The target is a bacterial YdhG-like domain-containing protein, and the binder is a nanobody of 122 residues. The site of interest combines helical surface with short stretches of strand and loop.

Target sequence: MSTASPTIDEYLAKLPDASRMALRELLETIRATVPGMEERASRGVPFFRYRNRRVVGFGATARHLSFYIMEGEVLRTHAAELHGLDVSSTVIRFSSAKPLSRRLIRTLVLARIAEIDRALERSTSRSMSEKR

Starting nanobody: QVQLVESGGGLVQPGGSLRLSCAASGFLSGYVWMGWYRQAPGKQRELVARFYGGVYTTYADSVKGRFTISGDNAKNTVYLQMNSLKPEDTAVYYCNAMYYSGSRSGQLEDYWGQGTQVTVSS

In silico complex, binder last:
């Protein structure tokens, strides 16, 4: 019954209660935003894929919780929505006492989805010839 | 059988307005993200706007501030309000539906309407 690769649920099970509960809420929000994305945790960092591209990820350290957008420009292009948050180039850091709002998470996830769609559209635009 | 039904095109003077609508039907379970593309004679089809379910929209730079996309994902319907129209907006406008089946990893299907002509001339 065991899997050969770790799951996001298995990752969460190893966390202290407060971190596990906070990251489970984040996980459920991501799942509800774009159901059916591929879930990975093979290097100890939970993340999601859409059309073979990384969307977002998350994790816990001893000091904080993290919401990752490792690829693309979303954290830069949405800086106004991130006012007051602890943000660097690829991560938003937060705590179980101050979780990220569901609305913010949905916005960032969908912004990254739109980036992926745009990038894939550009890579095929020459060969598709959307006009006649 | 997927169907996209477009309406609202026509002839308008510069500075005028038009509202396009598109309804999609025939999708099974899954997610449909709808948008508008346009194609002027001799040019490639370009994205005008796409609606990602009420919390996120995208626009081509050339239409920002003039066009507004809105919709109802529960009804798979999208609208494009086009204000302050310019001759450069003259094109065939196509409704597009991107269908993402949650049960099939990595599968995305594009569906297209037949197009509606928008002509902006004095």
């Amino acid at each position: 019954m065991s899997t050969a690769s770790p799951t996001i649920d298995e990752y969460l099970a190893k966390l202290p209660d407060a971190s596990r509960m906070a990251l489970r809420e984040l996980l459920e929000t991501i799942r509800a935003t774009v159901p059916g994305m591929e879930e990975r945790a093979s290097r100890g960092v939970p993340f999601f894929r859409y059309r073979n591209r990384r969307v977002v990820g998350f994790g816990a350290t001893a000091r904080h919780l993290s919401f990752y957008i490792m690829e693309g420009e979303v954290l830069r292009t949405h800086a106004a929505e991130l006012h007051g948050l602890d943000v660097s180039s690829t991560v938003i850091r937060f705590s179980s006492a101050k979780p990220l709002s569901r609305r913010l998470i949905r916005t960032l996830v969908l912004a990254r989805i739109a980036e992926i769609d745009r990038a894939l559209e550009r890579s095929t635009s020459r060969s598709m010839s959307e006009k006649r | 059988q997927v169907q996209l039904v477009e309406s609202g095109g026509g002839l308008v003077q510069p500075g005028g307005s038009l509202r396009l609508s598109c309804a999609a039907s025939g999708f099974l379970s899954g997610y449909v993200w709808m948008g508008w593309y346009r194609q002027a004679p001799g040019k490639q089809r370009e994205l005008v706007a796409r609606f990602y379910g009420g919390v996120y929209t995208t626009y081509a730079d050339s239409v920002k501030g003039r066009f507004t996309i809105s919709g109802d994902n529960a009804k798979n319907t999208v609208y494009l309000q086009m204000n302050s129209l310019k001759p450069e907006d003259t094109a065939v406008y196509y409704c597009n539906a991107m269908y993402y089946s949650g049960s099939r990893s990595g599968q995305l299907e594009d569906y297209w309407g037949q197009g509606t002509q928008v002509t902006v001339s004095s």

All structures and binding effects here are computed from predicted interfaces, not measured. Numbering runs sequentially along each chain, with no antibody scheme. Mutations are always in the nanobody, and each variant is compared with the baseline, the best design so far. The starting design has no reliably predicted pose.

## Variant 1

Q: What verdict would you give Y31W, Y52F and Y56L together?

A: Unfavorable; predicted binding goes down. Y31W enlarges a CDR1 ring, while the CDR2 mutations remove two hydroxyls. Neither design docks convincingly, so contacts cannot explain the drop.

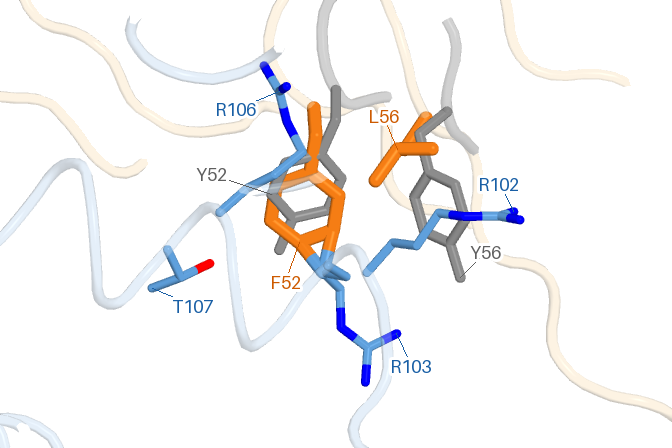
Y56L and Y52F near target R102, R103, R106 and T107, with the old binder overlaid on the new pose, old side chains gray, new ones orange and target residues blue. Dashes in these pictures mark polar contacts in a single prediction; the text goes by what most predictions agree on, which may be fewer bonds.

## Variant 2

Q: Do Y52D, Y56R and Y100K render the binder more or less effective?

A: Less effective, by prediction. Three aromatic rings in CDR2 and CDR3 give way to charged groups, which are costly to bury. With the pose still uncertain, the cause stays open.

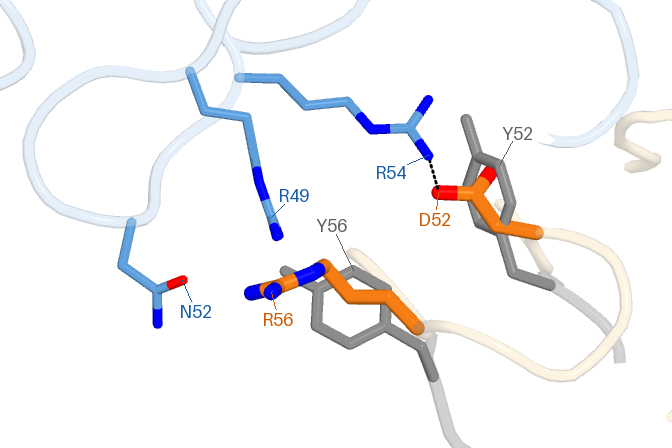
Y56R and Y52D near target R49, N52 and R54, with the old binder overlaid on the new pose.

## Variant 3

Q: Should we worry about Y56S, or welcome it?

A: Worry; binding is predicted to worsen. Serine keeps a hydroxyl but lacks the ring, which suggests that bulk matters at this CDR2 position. There is no dependable pose to confirm it.

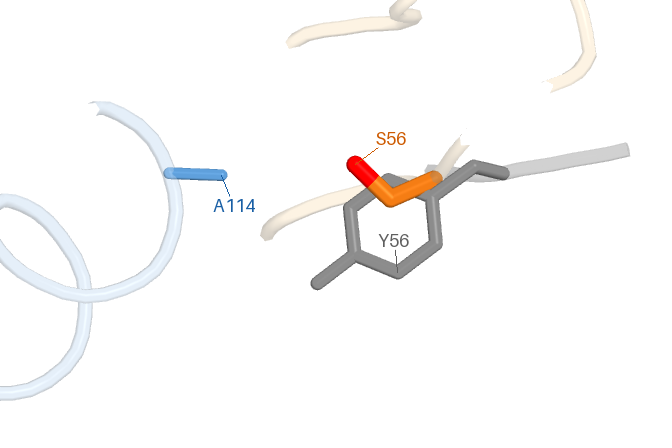
Y56S near target A114, with the old binder overlaid on the new pose.

## Variant 4

Q: Is binding gained or reduced with Y52H?

A: Reduced, in the prediction. Histidine gives CDR2 a smaller, more polar ring. Tyrosine appears preferable, though neither design settles firmly enough to show why. The starting design remains the baseline.

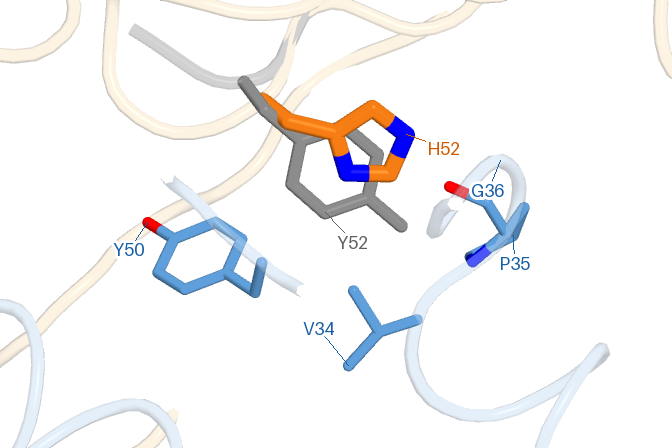
Y52H near target V34, P35, G36 and Y50, with the old binder overlaid on the new pose.

## Variant 5

Q: What's the binding verdict on V55I?

A: Favorable: stronger predicted binding. A well-defined pose appears, with I55 in CDR2 resting against target R106, T107 and L110. Isoleucine's extra carbon plausibly improves the fit against the leucine and the nonpolar stem of the arginine. This variant becomes the baseline.

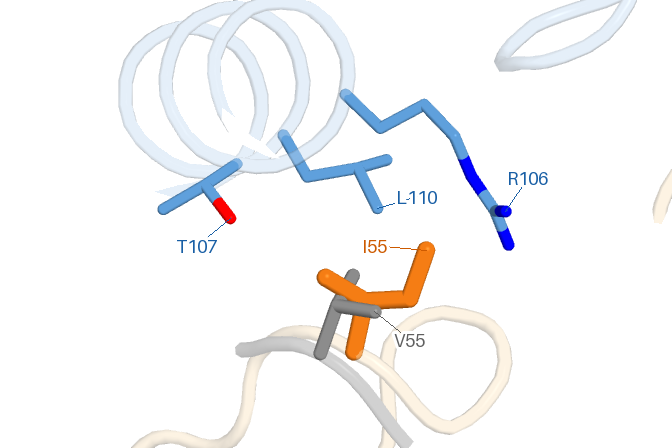
V55I beside target R106, T107 and L110.

## Variant 6

Q: How would you judge T58G with S105V?

A: Unfavorable; predicted binding falls sharply, and the pose becomes unreliable. T58 in CDR2 only grazes target A114 and R118, and S105 in CDR3 only grazes target E38. Such light contacts hardly explain the loss. Glycine may loosen the backbone, or valine may alter the CDR3 loop.

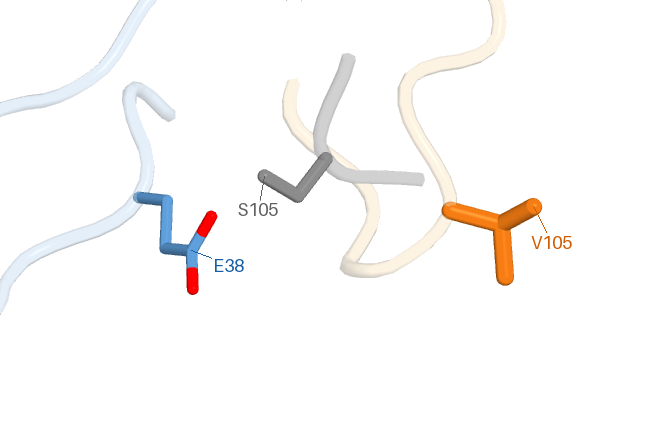
S105V near target E38, with the variant overlaid on the baseline's pose.

## Variant 7

Q: Do Y52F, G102E and S105D make the binder more or less effective?

A: Far less effective, by prediction, with no trustworthy pose. In the baseline, Y52 lies against target L110, I113 and A114 and hydrogen-bonds to target D117, a bond that phenylalanine's side chain cannot make. In CDR3, G102 brushes target G36 and S105 brushes target E38, so the new acids could meet repulsion from that glutamate. Any of the three may contribute.

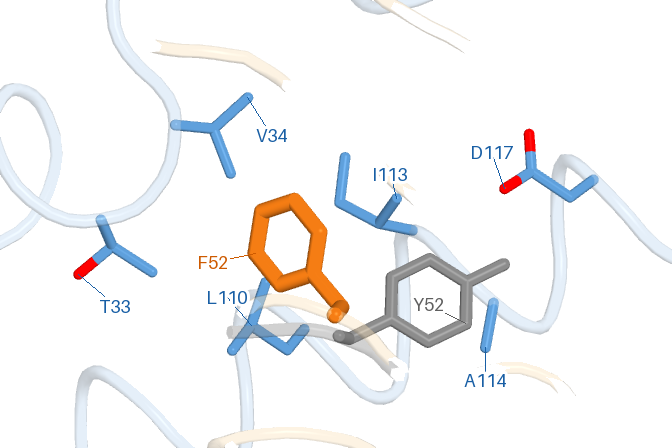
Y52F amid target T33, V34, L110, I113, A114 and D117, with the variant overlaid on the baseline's pose.

## Variant 8

Q: Are W33Y, I55V and L108F a worry or a help?

A: A worry; binding is predicted to weaken, and the pose is no longer secure. W33 in CDR1 covers target V34, Y50 and I113, a span that tyrosine may fill less well. I55V undoes the earlier gain beside target R106, T107 and L110, while L108F adds bulk where CDR3 meets target R51. Their shares cannot be separated.

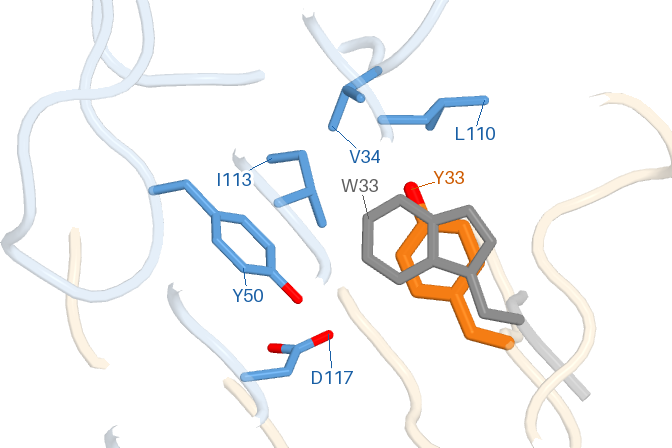
W33Y among target V34, Y50, L110, I113 and D117.

## Variant 9

Q: Is binding gained or reduced with M98Y, Y100L and S105P?

A: Gained, in the prediction, and these CDR3 mutations enter the baseline. Y100 contacts target Y50, whereas L100 reaches target G36 and M37 too. P105 turns a glancing touch on target E38 into close packing, and may stiffen the loop. Y98 only skims target Y50 and D117, giving up methionine's closer contact with D117, which binder Y52 now presses against. Broader coverage of target G36 to E38 may explain the gain.

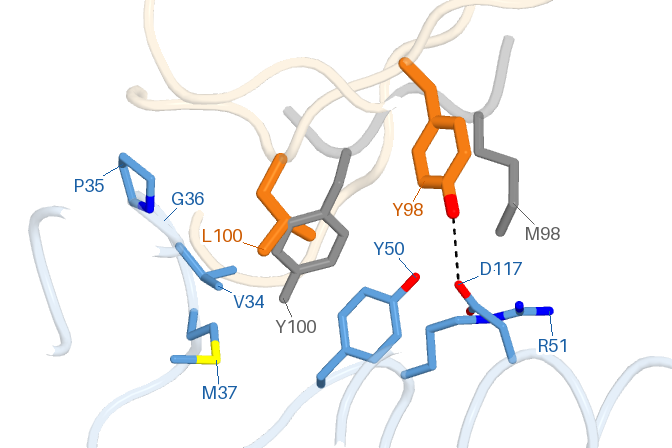
Y100L and M98Y among target V34, P35, G36, M37, Y50, R51 and D117.

## Variant 10

Q: What's the binding verdict on Y31F, G53S and L108V?

A: Favorable: predicted binding strengthens, giving a new baseline. F31 keeps the ring contact with target P35. S53 in CDR2 still grazes target L110 but loses a faint touch on target R106. V108, though smaller than leucine, meets target Y50 as well as R51.

Elsewhere, binder G106 gains a backbone hydrogen bond with target R51, W33 closes on target Y50, and Y98 replaces Y52 in packing against target D117. CDR3 may be seating more snugly, though no single mutation can take the credit.

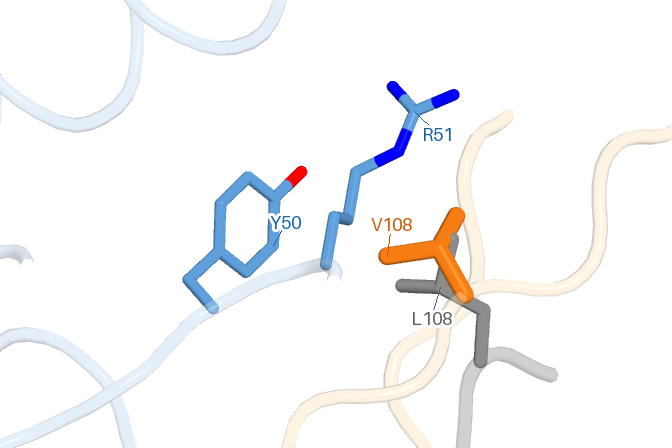
L108V beside target Y50 and R51.

## Variant 11

Q: What verdict would you give Y56F with V108I?

A: Unfavorable; predicted binding goes down steeply. F56 retains target A111 and A114 but loses tyrosine's contact with L110. I108 touches the same target Y50 and R51 as valine. Meanwhile W33 parts from target Y50 and I113, and Y98 from target D117. Either small change may be unsettling the wider fit.

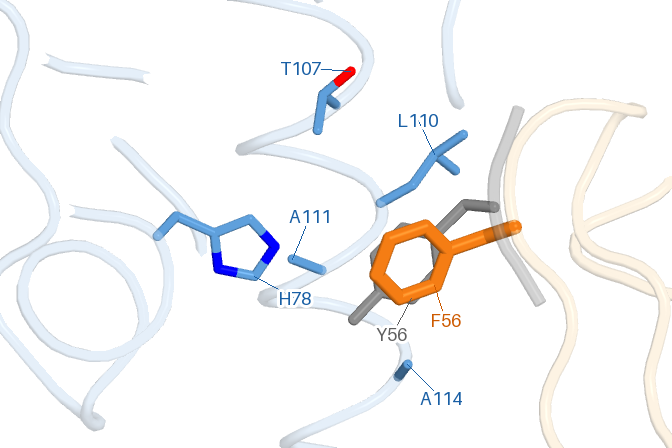
Y56F near target H78, T107, L110, A111 and A114.

## Variant 12

Q: Do P105V and Q107L leave the binder more or less effective?

A: Less effective, by prediction. V105 still sits against target E38, but L107 cannot replace glutamine's hydrogen bond to target N52 and finds no lasting partner. Binder G106 loses its backbone bond with target G36, and W33 loses target Y50 and I113. Target D117 gains a salt bridge from binder R50 and a hydrogen bond from Y98, apparently too little to compensate.

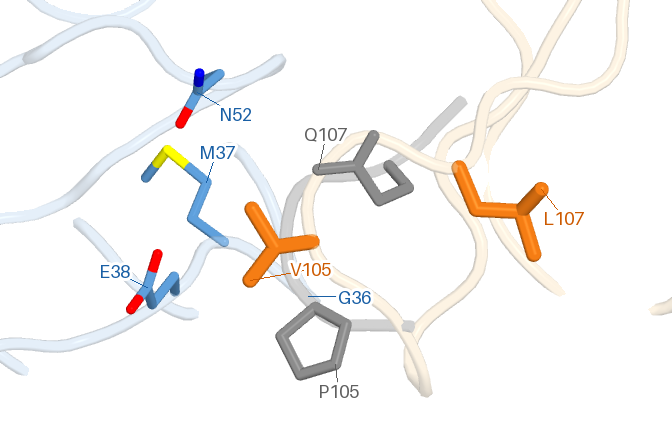
P105V and Q107L near target G36, M37, E38 and N52.

## Variant 13

Q: Should we worry about Y98E, G106E and Q107H, or welcome them?

A: Worry; binding is predicted to worsen greatly, and no convincing pose remains. Y98E puts an acid where the ring rests on the acidic target D117. G106E adds a side chain where the backbone bonds to target G36 and R51, an approach that may need glycine's small size. Q107H changes the hydrogen-bond partner of target N52. Each is a plausible cause.

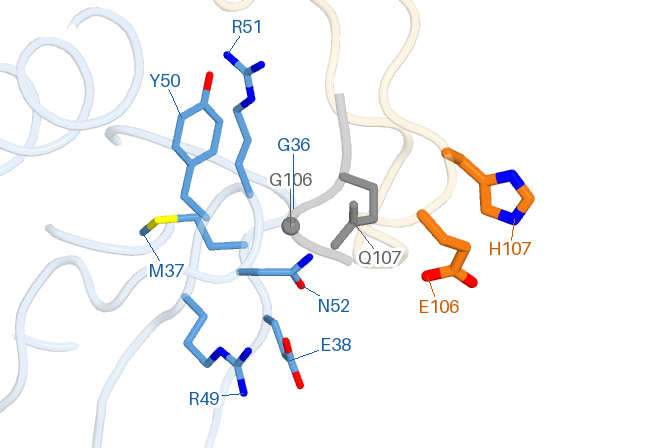
G106E and Q107H near target G36 to E38 and R49 to N52, with the variant overlaid on the baseline's pose.

## Variant 14

Q: Is binding gained or reduced with G54E and Y98L?

A: Gained, in the prediction, and both mutations are kept. Neither glycine nor glutamate at CDR2 position 54 makes a stable target contact. L98 trades the ring's packing on target D117 for light touches on target Y50, R51 and D117. I55 gains target R103, while Y56 loses target A114. These contacts do not clearly explain the gain, though E54 might benefit from the arginines in that region of the target.

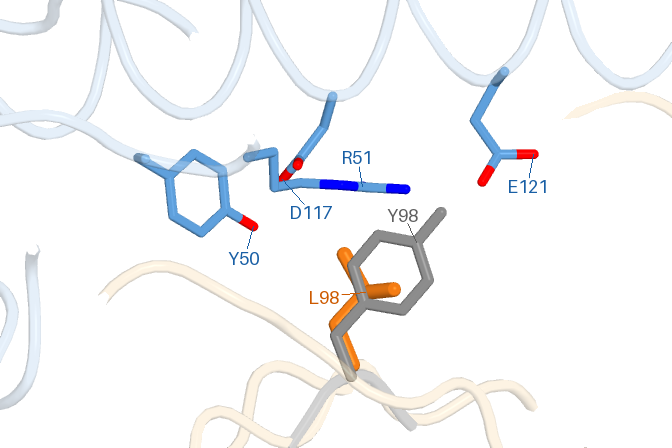
Y98L near target Y50, R51, D117 and E121.

## Variant 15

Q: What's the binding verdict on Y56N, L100R and P105L?

A: Unfavorable: much weaker predicted binding, in a shifted pose. Y56 lies on target L110 and A111, whereas N56 bonds to the backbone of target A32 and T33 and contacts T33, R106 and L110. R100 swaps leucine's packing on target G36 for a hydrogen bond to its backbone and contact with E38. L105 keeps only a faint touch on target E38.

F31 slides from target P35 to G36. W33 leaves target I113 for P35 and G36, and Y52 loses target A114. The new hydrogen bonds seem not to repay the disrupted nonpolar fit.

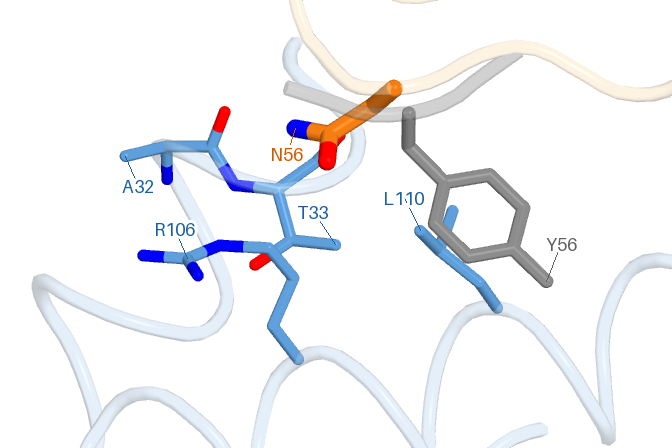
Y56N near target A32, T33, R106 and L110, with the old binder overlaid on the new pose.

## Variant 16

Q: How would you judge F31G, S53D and V108D?

A: Unfavorable; predicted binding drops heavily, and the pose becomes uncertain. F31G removes the ring lying on target P35. S53D puts a charge beside the nonpolar target L110, and V108D puts another where valine fits against target Y50 and R51. Lost packing and buried charge are both plausible causes.

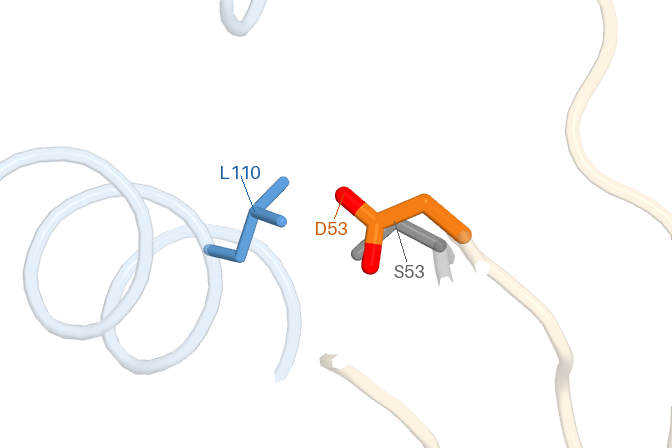
S53D near target L110, with the variant overlaid on the baseline's pose.

## The resulting design

Variant 14 is the best overall, with a confidently modelled interface and far better predicted binding than the start. It carries Y31F, G53S, G54E, V55I, M98L, Y100L, S105P and L108V.

Final nanobody: QVQLVESGGGLVQPGGSLRLSCAASGFLSGFVWMGWYRQAPGKQRELVARFYSEIYTTYADSVKGRFTISGDNAKNTVYLQMNSLKPEDTAVYYCNALYLSGSRPGQVEDYWGQGTQVTVSS

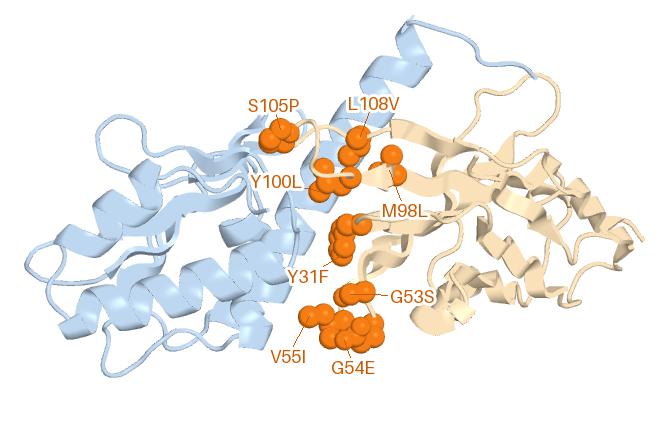
The final complex, with the target pale blue, the binder pale orange and side chains that differ from the start as orange spheres.

## What this target wants

The predictions favor aromatic and aliphatic side chains over the target's nonpolar surface. In CDR1, F31 covers target P35, and W33 spans target V34, Y50 and I113. In CDR2, Y52 lies on target L110, I113 and A114 while bonding to D117, and Y56 covers target L110 and A111. Isoleucine at 55, against target R103 and R106, is the only gain isolated by a single mutation.

In CDR3, the predictions favor compact side chains: L100 on target G36, P105 on target E38, and V108 on target Y50 and R51. Hydrogen bonds complete the fit, from the G106 backbone to target G36 and R51, from Q107 to target N52, and from framework Y37 to target E121.

They argue against replacing W33, Y52, Y56, G106 or Q107, enlarging V108, or putting charges at packed positions; the one added charge that is kept, E54, makes no stable contact. Most of these cautions come from combined mutations, so they are less certain for any one position.